Ribonuclease VapC is an RNA-cleaving enzyme of the kind that serves as the toxin in prokaryotic toxin–antitoxin systems. The site considered here centered on a highly charged loop and helix near its amino terminus, and the binder was an antibody Fv with a heavy and a light chain.

Target sequence: MYLVDTNVFLEILLDQENADNAERFLRETPPSELAVSDFSVYSIGIILFKQKKHGVFREFVEDVLLRGGLSLLRLTPFDFESLVEASRKFHLDFDDAYQYTLARKYGLRIVSYDLDFDATDICRVTPLQAMR

Starting design: VH: EVQLQESGPSLVKPSQTLSLTCSVTGDSVTNHQWSWIRKFPGNKLEYMGYITTSGNKNYHPSLKSRISITRDTSKNQYYLQLNSVTTEDTATYYCASRRLPVWGAGTTVTVSS VL: DIVLTQSPATLSVTPGDSVSLSCRASQSVYKSLHWYQQKSHESPRLLIKYASELESGIPSRFSGSGSGTDFTLSINSVETEDFGMYFCQQLAEKPRTFGGGTKLEIK

The predicted pose of the binder on its target:
Amino acid sequence: MYLVDTNVFLEILLDQENADNAERFLRETPPSELAVSDFSVYSIGIILFKQKKHGVFREFVEDVLLRGGLSLLRLTPFDFESLVEASRKFHLDFDDAYQYTLARKYGLRIVSYDLDFDATDICRVTPLQAMR
Amino acid sequence: EVQLQESGPSLVKPSQTLSLTCSVTGDSVTNHQWSWIRKFPGNKLEYMGYITTSGNKNYHPSLKSRISITRDTSKNQYYLQLNSVTTEDTATYYCASRRLPVWGAGTTVTVSS
Amino acid sequence: DIVLTQSPATLSVTPGDSVSLSCRASQSVYKSLHWYQQKSHESPRLLIKYASELESGIPSRFSGSGSGTDFTLSINSVETEDFGMYFCQQLAEKPRTFGGGTKLEIK
């Protein structure tokens, strides 16, 4: 079961270089095996609204969260000490420490293009690697 | 909304270089991936290659030695250059967005002496 | 390269008929297959993406099915504006490849 990092969705939503592999991974992986954090949803919203792409955000929410069936996961205040410790231990910024802590809490692997996760004990894969 | 229009010569002699321009309107040429696709007589379609948002290129293996796809941000255009053409390169050439359902109208190029 | 074989090459029908067009891949393309329509002197128009997803603005009489190597485009009650060429395209592996096309023509 995978936690899908923010940058994987942004590849698709902003038509970036890895968009095809990212989209294929999301479409060909059972929704029951995929999760997204609340943090990723908010980060995507901030980026898309700044670019005046409100329609793209609406479609993302409908396609991924409402119809897509991906689990929406979040941390609680009881998890934030673990987040702080992960940031210190692995030299992660807040964004990466949140995703790491969430993945550890739920026993998830991380699908991401962010190499910073390779310093952790989480098995990071790219969308292409996950489809093998 | 993104719109695409091809331009270039309709007749090219064998051994010469075919050069086509795709004019992009409605968004920046740097915001999308852009493809060239051609349709031969007899309705065979071939995906020639594309250029990414970062400027990286990917070409059909059979064309790799003689194809070039480039872009010009200031003119909001991207280009096809096909070297050493033969009569077998006679086709209708389309520019297209790689991921959006947007195609140009196509331009027919005949390679003939 | 993945070869896509479309059949039949030509399909002659009367408006109101329901039809099915076949596309077969030389190896699995999973669901990474698109269907296009091309009328004379026009650019290709996307109908179906990812085997079965109807593109926005395309009439609901069009539908797609299949996965792996065998795919079908169905047109329920063909209309006069539907005559033309139909192509499948795979995007599972580079280079992206197209089928040879099926011509839908009036009987």

Residues are numbered sequentially along each chain, not by an antibody numbering scheme. Every structure and outcome below reflects a computed view of the interface, and none was measured in a laboratory.

In the starting model, the heavy chain faced the acidic part of the site. Heavy His32 hydrogen-bonded to target Asp15, and heavy Gln33 to the backbone of target Gln16, while heavy Thr52, Ser54 and Asn56 gathered around target Glu17. Heavy Arg99 formed salt bridges with target Asp15, Asp20 and Glu23, and heavy Arg98 and light Arg96 also paired with target Asp20. Farther along the helix, light Tyr30 lay against target Arg24 and Glu28, light Tyr50 met target Glu23 and Arg27, and light Glu53 paired with target Arg27.

Each candidate was made from the best design so far, called the parent, and compared with it.

## Candidate 1

Changing heavy Asn31 to Ser, heavy Thr52 to Leu and light Leu91 to Arg gave a large predicted loss. In the parent, heavy Asn31 grazed target Leu14 and Asp15, heavy Thr52 rested against target Glu17, and light Leu91 had no lasting contact. The candidate could not be placed reliably on the target, so its contacts offered no explanation, and no single change could be blamed.

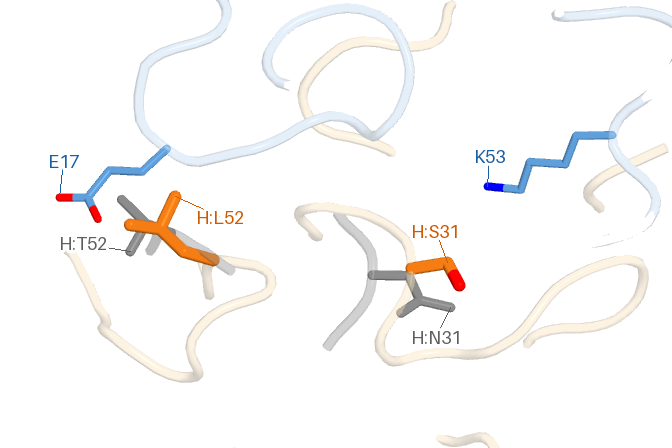
Heavy Asn31 to Ser and heavy Thr52 to Leu with target Glu17 and Lys53; in close-ups, old side chains are gray, new ones orange and target residues blue. The close-ups each come from a single predicted structure, whose polar contacts are dashed; the text follows the consensus of the predictions, so the two can differ.

## Candidate 2

Three neighboring changes in CDR-H2, heavy Thr52 to Lys, Thr53 to Tyr and Ser54 to His, were predicted to destabilize the complex severely. The parent's heavy Thr52 and Ser54 held target Glu17 by packing and a hydrogen bond, respectively, while heavy Thr53 brushed target Asp15 through Glu17. No dependable pose emerged afterward. Three larger side chains may have crowded the target loop, outweighing any attraction between lysine and its acids.

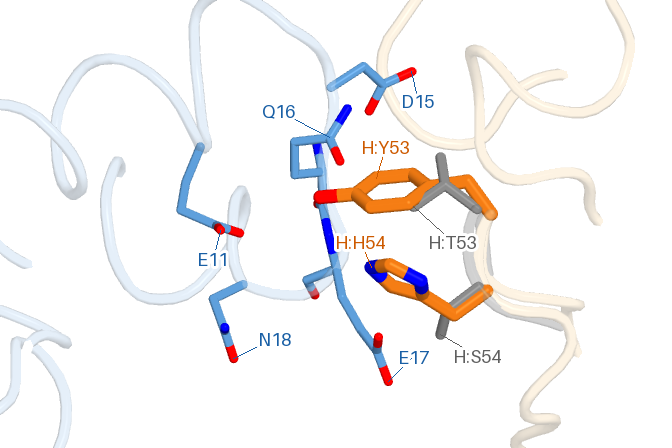
Heavy Thr53 to Tyr and Ser54 to His, laid onto the parent's pose beside target Asp15, Gln16 and Glu17.

## Candidate 3

With heavy Thr52 to Leu and heavy Asn58 to Tyr, the candidate was a poorer predicted binder. Heavy Thr52 had packed against target Glu17, whereas heavy Asn58, also in CDR-H2, had no regular partner. The new arrangement was too uncertain to show what either replacement did, and the starting design remained the parent.

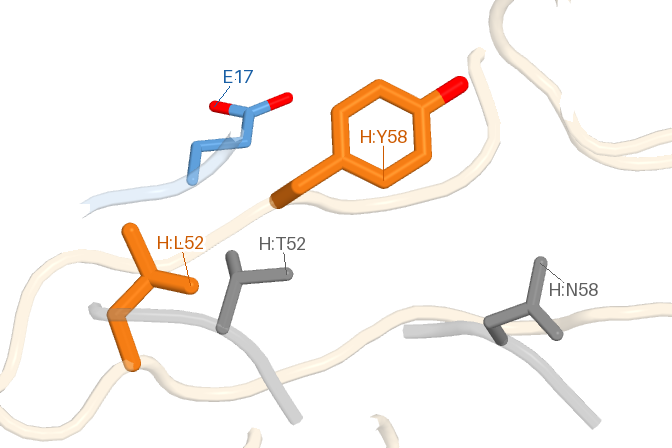
Heavy Thr52 to Leu and Asn58 to Tyr, shown with target Glu17.

## Candidate 4

Light Tyr30 to Trp, light Leu91 to Arg and light Lys94 to Asn together produced a predicted gain. In CDR-L1, the tryptophan lay against target Arg24, where the tyrosine had covered both target Arg24 and Glu28. In CDR-L3, light Arg91 just reached target Asp20 and Arg24, and light position 94 still made no consistent contact. Elsewhere, heavy Gln33 gained a hydrogen bond to target Asp15.

A broad indole ring suits packing against arginine, and a positive charge near target Asp20 may have helped, but the contributions could not be separated. All three changes were carried forward.

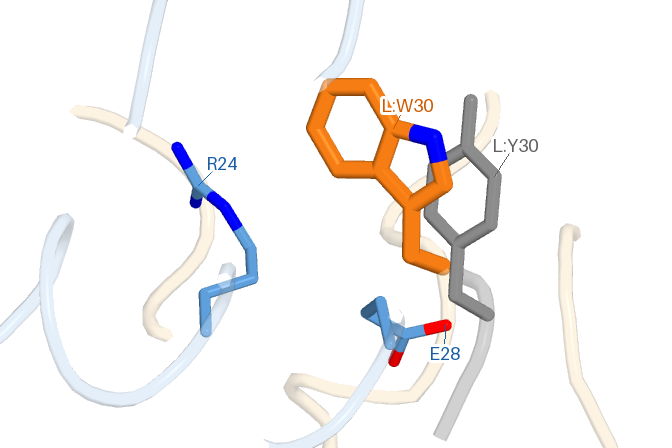
Light Tyr30 to Trp, shown with target Arg24 and Glu28.

## Candidate 5

The single change of heavy Arg99 to Tyr was predicted to destabilize the complex greatly. This CDR-H3 arginine had formed salt bridges with target Asp15, Asp20 and Glu23 while packing against target Asp15 and Ala19. With tyrosine, the binder found no convincing position. A neutral ring can supply packing but cannot balance a cluster of carboxylates, so the missing charge was a likely cause.

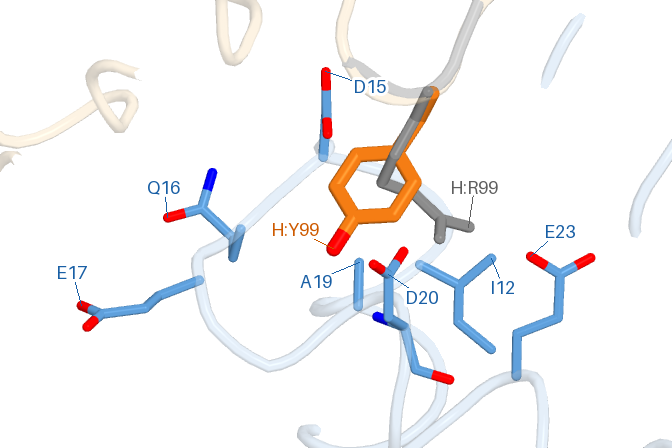
Heavy Arg99 to Tyr, laid onto the parent's pose among target Asp15, Ala19, Asp20 and Glu23.

## Candidate 6

Combining heavy Thr52 to Tyr, heavy Asn56 to Asp and light Ser32 to Glu made a much poorer predicted binder. Both heavy residues had contacted target Glu17, the asparagine through a hydrogen bond, and light Ser32 had skimmed target Arg24. The candidate's pose was unresolved. Aspartate would replace a hydrogen-bond donor with a like charge beside target Glu17, a plausible penalty, although the other changes may also have mattered.

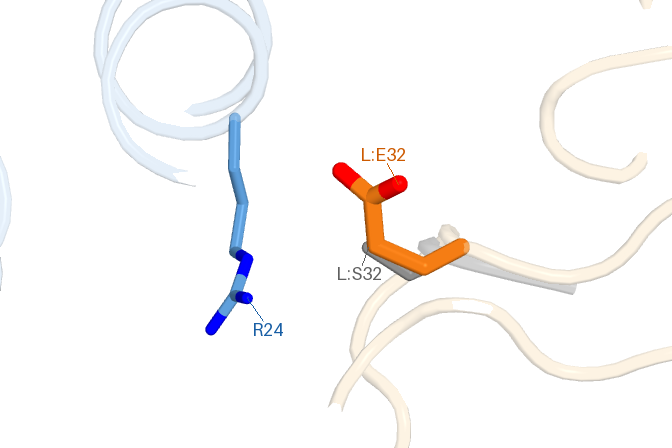
Light Ser32 to Glu, shown with target Arg24.

## Candidate 7

Heavy Thr53 to Leu, made alone, brought a large predicted loss. In this parent the threonine hydrogen-bonded to target Gln16, and with leucine no reliable pose was found. Leucine is larger and lacks a hydroxyl group, which suggested that this position against the target loop suited a small polar side chain.

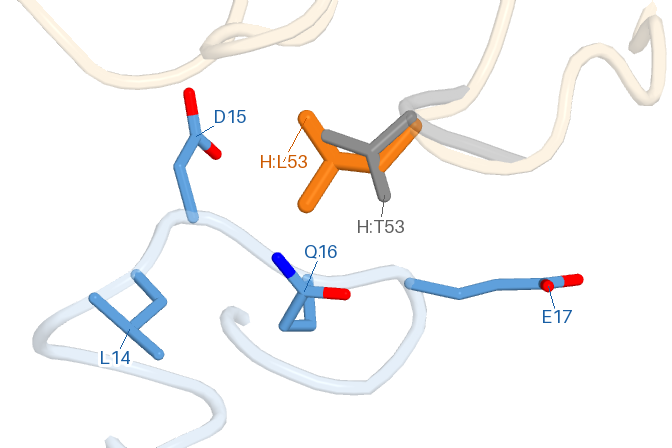
Heavy Thr53 to Leu, laid onto the parent's pose beside target Leu14 through Glu17.

## Candidate 8

Changing heavy Asp27 to Ser was predicted to stabilize the complex. The aspartate, in CDR-H1 at the edge of the interface, had made only glancing contact with target Lys53, and the serine had no persistent partner. These contacts did not explain the improvement. Heavy Ser27 joined the three light-chain changes in the new parent.

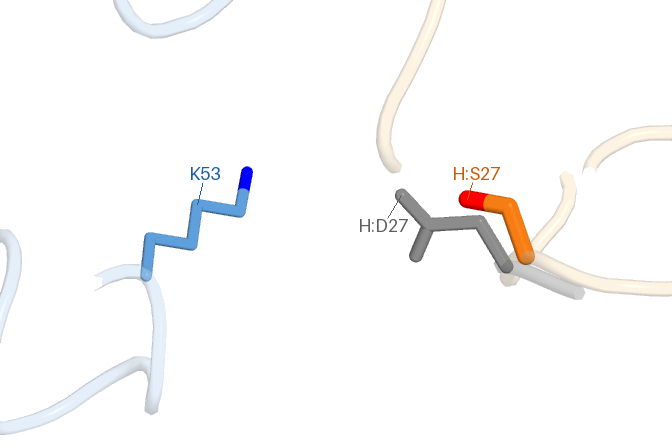
Heavy Asp27 to Ser, shown with target Lys53.

## Candidate 9

Heavy Asn58 to Tyr, paired with the reversion of light Trp30 to Tyr, yielded a far poorer predicted binder. Neither residue at heavy position 58 engaged the target consistently. Light Trp30 only brushed target Arg24 and Glu28 in this parent, while the restored tyrosine packed against target Glu28. Such modest differences did not account for so large an effect, and neither change was kept.

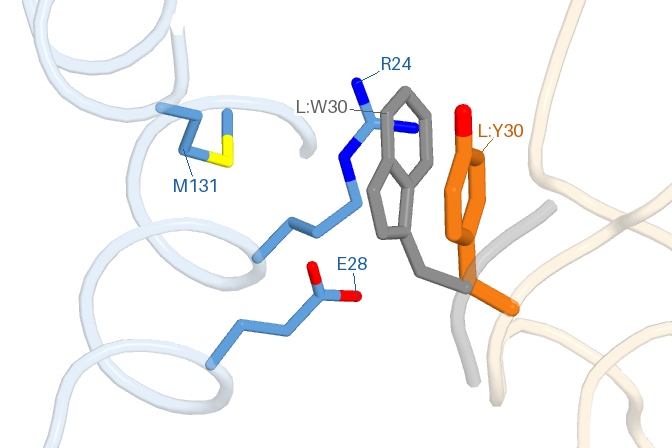
Light Trp30 to Tyr, shown with target Arg24, Glu28 and Met131.

## Candidate 10

Heavy Asn31 to Thr, heavy Arg98 to Tyr and heavy Arg99 to Lys led to a steep predicted loss. Heavy Asn31 had been a marginal contact, but heavy Arg98 had paired with target Asp20, and heavy Arg99 with the whole acidic cluster. The candidate had no well-defined pose. Tyrosine removed one charge, and lysine kept the other without arginine's broad, flat array of hydrogen-bond donors. Either could have weakened the network, but lysine was not tested alone.

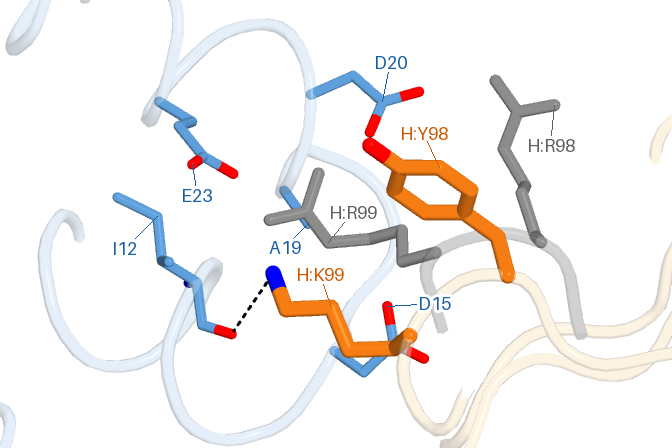
Heavy Arg98 to Tyr and Arg99 to Lys, laid onto the parent's pose near target Asp15, Asp20 and Glu23.

## Candidate 11

On its own, heavy Thr52 to Leu was predicted to destabilize the complex strongly. The threonine had rested against target Glu17, and after the change the binder could not be positioned with confidence. Unlike candidates 1 and 3, this comparison isolated the leucine and showed that this parent tolerated it poorly, though the contacts did not reveal why.

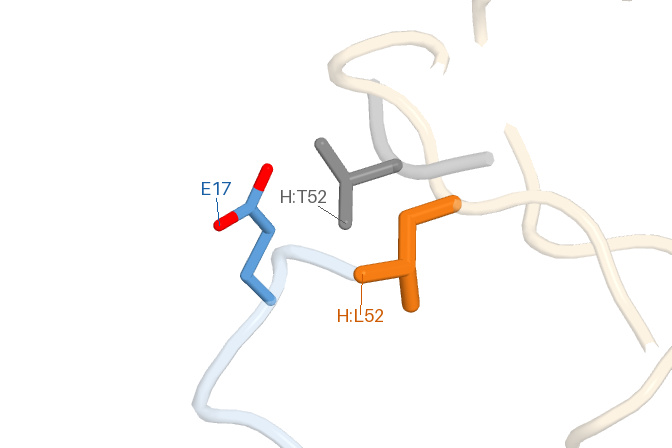
Heavy Thr52 to Leu, shown with target Glu17.

## Candidate 12

Heavy Thr52 to Leu together with light Trp30 to Tyr gave a large predicted gain. The binder shifted on the target. Heavy Leu52 packed against target Glu17, as the threonine had, but light Tyr30 settled on target Leu128 and Gln129 near the carboxyl terminus, replacing the tryptophan's faint contacts with target Arg24 and Glu28.

Heavy Tyr50 gained a hydrogen bond to target Glu17, heavy Arg98 gained one to that residue's backbone, and heavy Arg99 added packing against target Asp20. In exchange, target Asp15 lost its hydrogen bonds to heavy His32 and the backbone of heavy Gln33, and target Gln16 lost its bond to heavy Thr53.

From the same parent, the leucine alone had brought a large predicted loss, as had the tyrosine alongside heavy Tyr58. The pair therefore appeared to cooperate, perhaps by favoring a pose that suited both. This candidate became the parent.

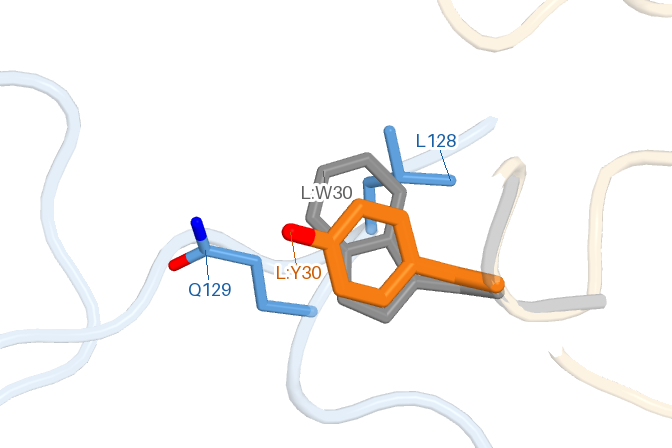
Light Trp30 to Tyr with target Leu128 and Gln129, the old binder laid onto the candidate's pose.

## Candidate 13

Light Tyr50 to Gln left a much poorer predicted binder. In the shifted pose, this CDR-L2 tyrosine hydrogen-bonded to target Asn21 and to the backbone of target Asp20 and Asn21, while packing against target Arg24 and Met131. The glutamine variant gave no trustworthy pose. Glutamine can form hydrogen bonds, but it probably lacked the reach and rigid aromatic surface needed to fill both roles.

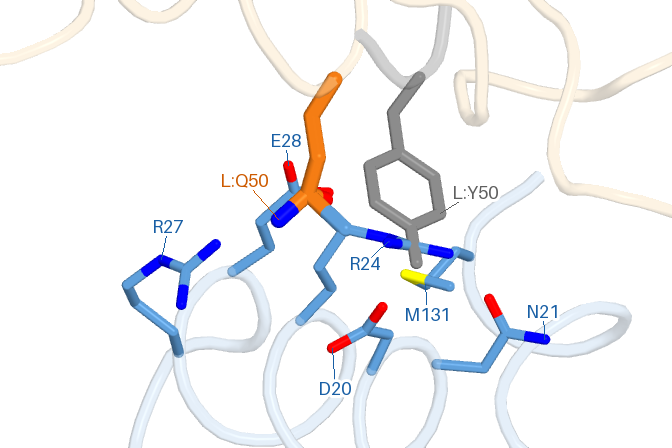
Light Tyr50 to Gln, shown with target Asp20, Asn21, Arg24 and Met131.

## Candidate 14

When light Tyr30 was changed to Leu, the predicted loss was large. The tyrosine had lain across target Leu128 and Gln129, and without it the binder's placement became uncertain. Hydrophobicity alone seemed insufficient here, possibly because a flat ring with a polar tip better matched this partly polar patch.

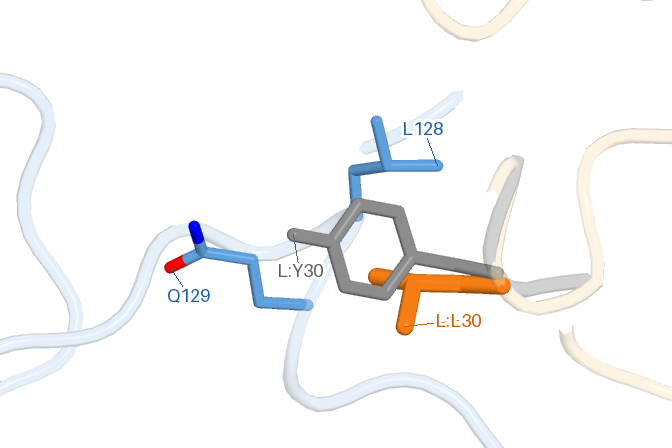
Light Tyr30 to Leu, laid onto the parent's pose beside target Leu128 and Gln129.

## Candidate 15

Heavy Gln33 to Ser, heavy Leu52 to Thr and heavy Thr53 to Val were predicted to destabilize the complex sharply. Heavy Ser33 still hydrogen-bonded to target Asp15 but lacked the glutamine's bond to the backbone of target Gln16. Heavy Thr52 kept the packing against target Glu17, and heavy Val53 merely pressed against target Asp15, where threonine had made a hydrogen bond.

The pose shifted again. Heavy Arg98 gained a salt bridge to target Asp15 and a bond to the backbone of target Gln16, heavy Arg99 moved its packing from target Asp20 to Asp15, and light Tyr30 lost target Leu128 and Gln129. Losing that distant patch may have outweighed the new contacts, although no one change could be held responsible. The parent was retained.

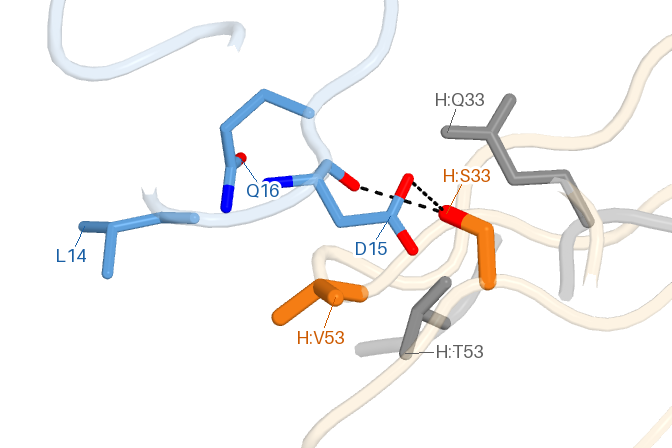
Heavy Gln33 to Ser and Thr53 to Val, shown with target Leu14, Asp15 and Gln16.

## The resulting design

Candidate 12 was the best overall and a far better predicted binder than the starting design. It carried heavy Asp27 to Ser, heavy Thr52 to Leu, light Leu91 to Arg and light Lys94 to Asn, with light position 30 back at its original tyrosine. Its interface was predicted with confidence.

Final design: VH: EVQLQESGPSLVKPSQTLSLTCSVTGSSVTNHQWSWIRKFPGNKLEYMGYILTSGNKNYHPSLKSRISITRDTSKNQYYLQLNSVTTEDTATYYCASRRLPVWGAGTTVTVSS VL: DIVLTQSPATLSVTPGDSVSLSCRASQSVYKSLHWYQQKSHESPRLLIKYASELESGIPSRFSGSGSGTDFTLSINSVETEDFGMYFCQQRAENPRTFGGGTKLEIK

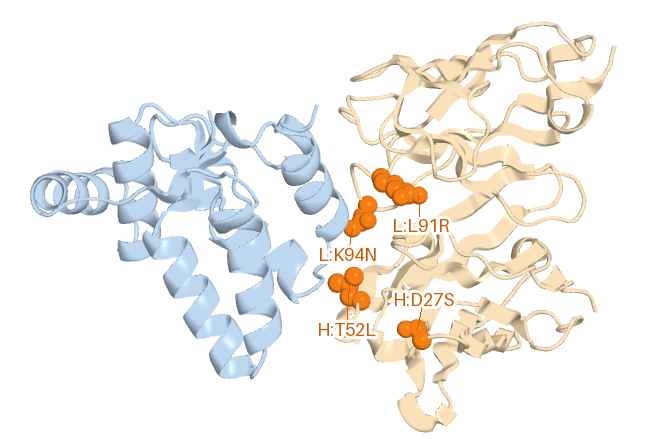
The whole final complex, with the target pale blue, the binder pale orange and side chains that differ from the start as orange spheres.

## What this target wants from a binder

The predictions favored positive charge against the acidic cluster of target Asp15, Asp20 and Glu23, supplied by arginine at heavy position 99. Around the target loop, the favored model used hydrogen-bond donors: heavy Gln33 and the small heavy Thr53 for target Asp15, and heavy Tyr50, heavy Arg98 and light Asn94 for target Glu17 or its backbone. Serine was preferred to aspartate at heavy position 27, for no evident structural reason.

On the light chain, the predictions favored two tyrosines. Light Tyr50 combined hydrogen bonding and packing along the target helix, and light Tyr30 covered target Leu128 and Gln129. That second contact appeared only with leucine at heavy position 52, so those two residues were favored as a pair. Light Lys31 against target Met131 and Arg132, and light Glu53 paired with target Arg24 and Arg27 despite nearby target Glu28, completed the modeled interface, though neither was varied.

The predictions argued against tyrosine in place of heavy Arg99, bulky or nonpolar residues at heavy position 53, and the nonaromatic replacements tried for the two light tyrosines. Crowding target Glu17 or placing an acid beside it also looked unfavorable, but that evidence came only from combined changes.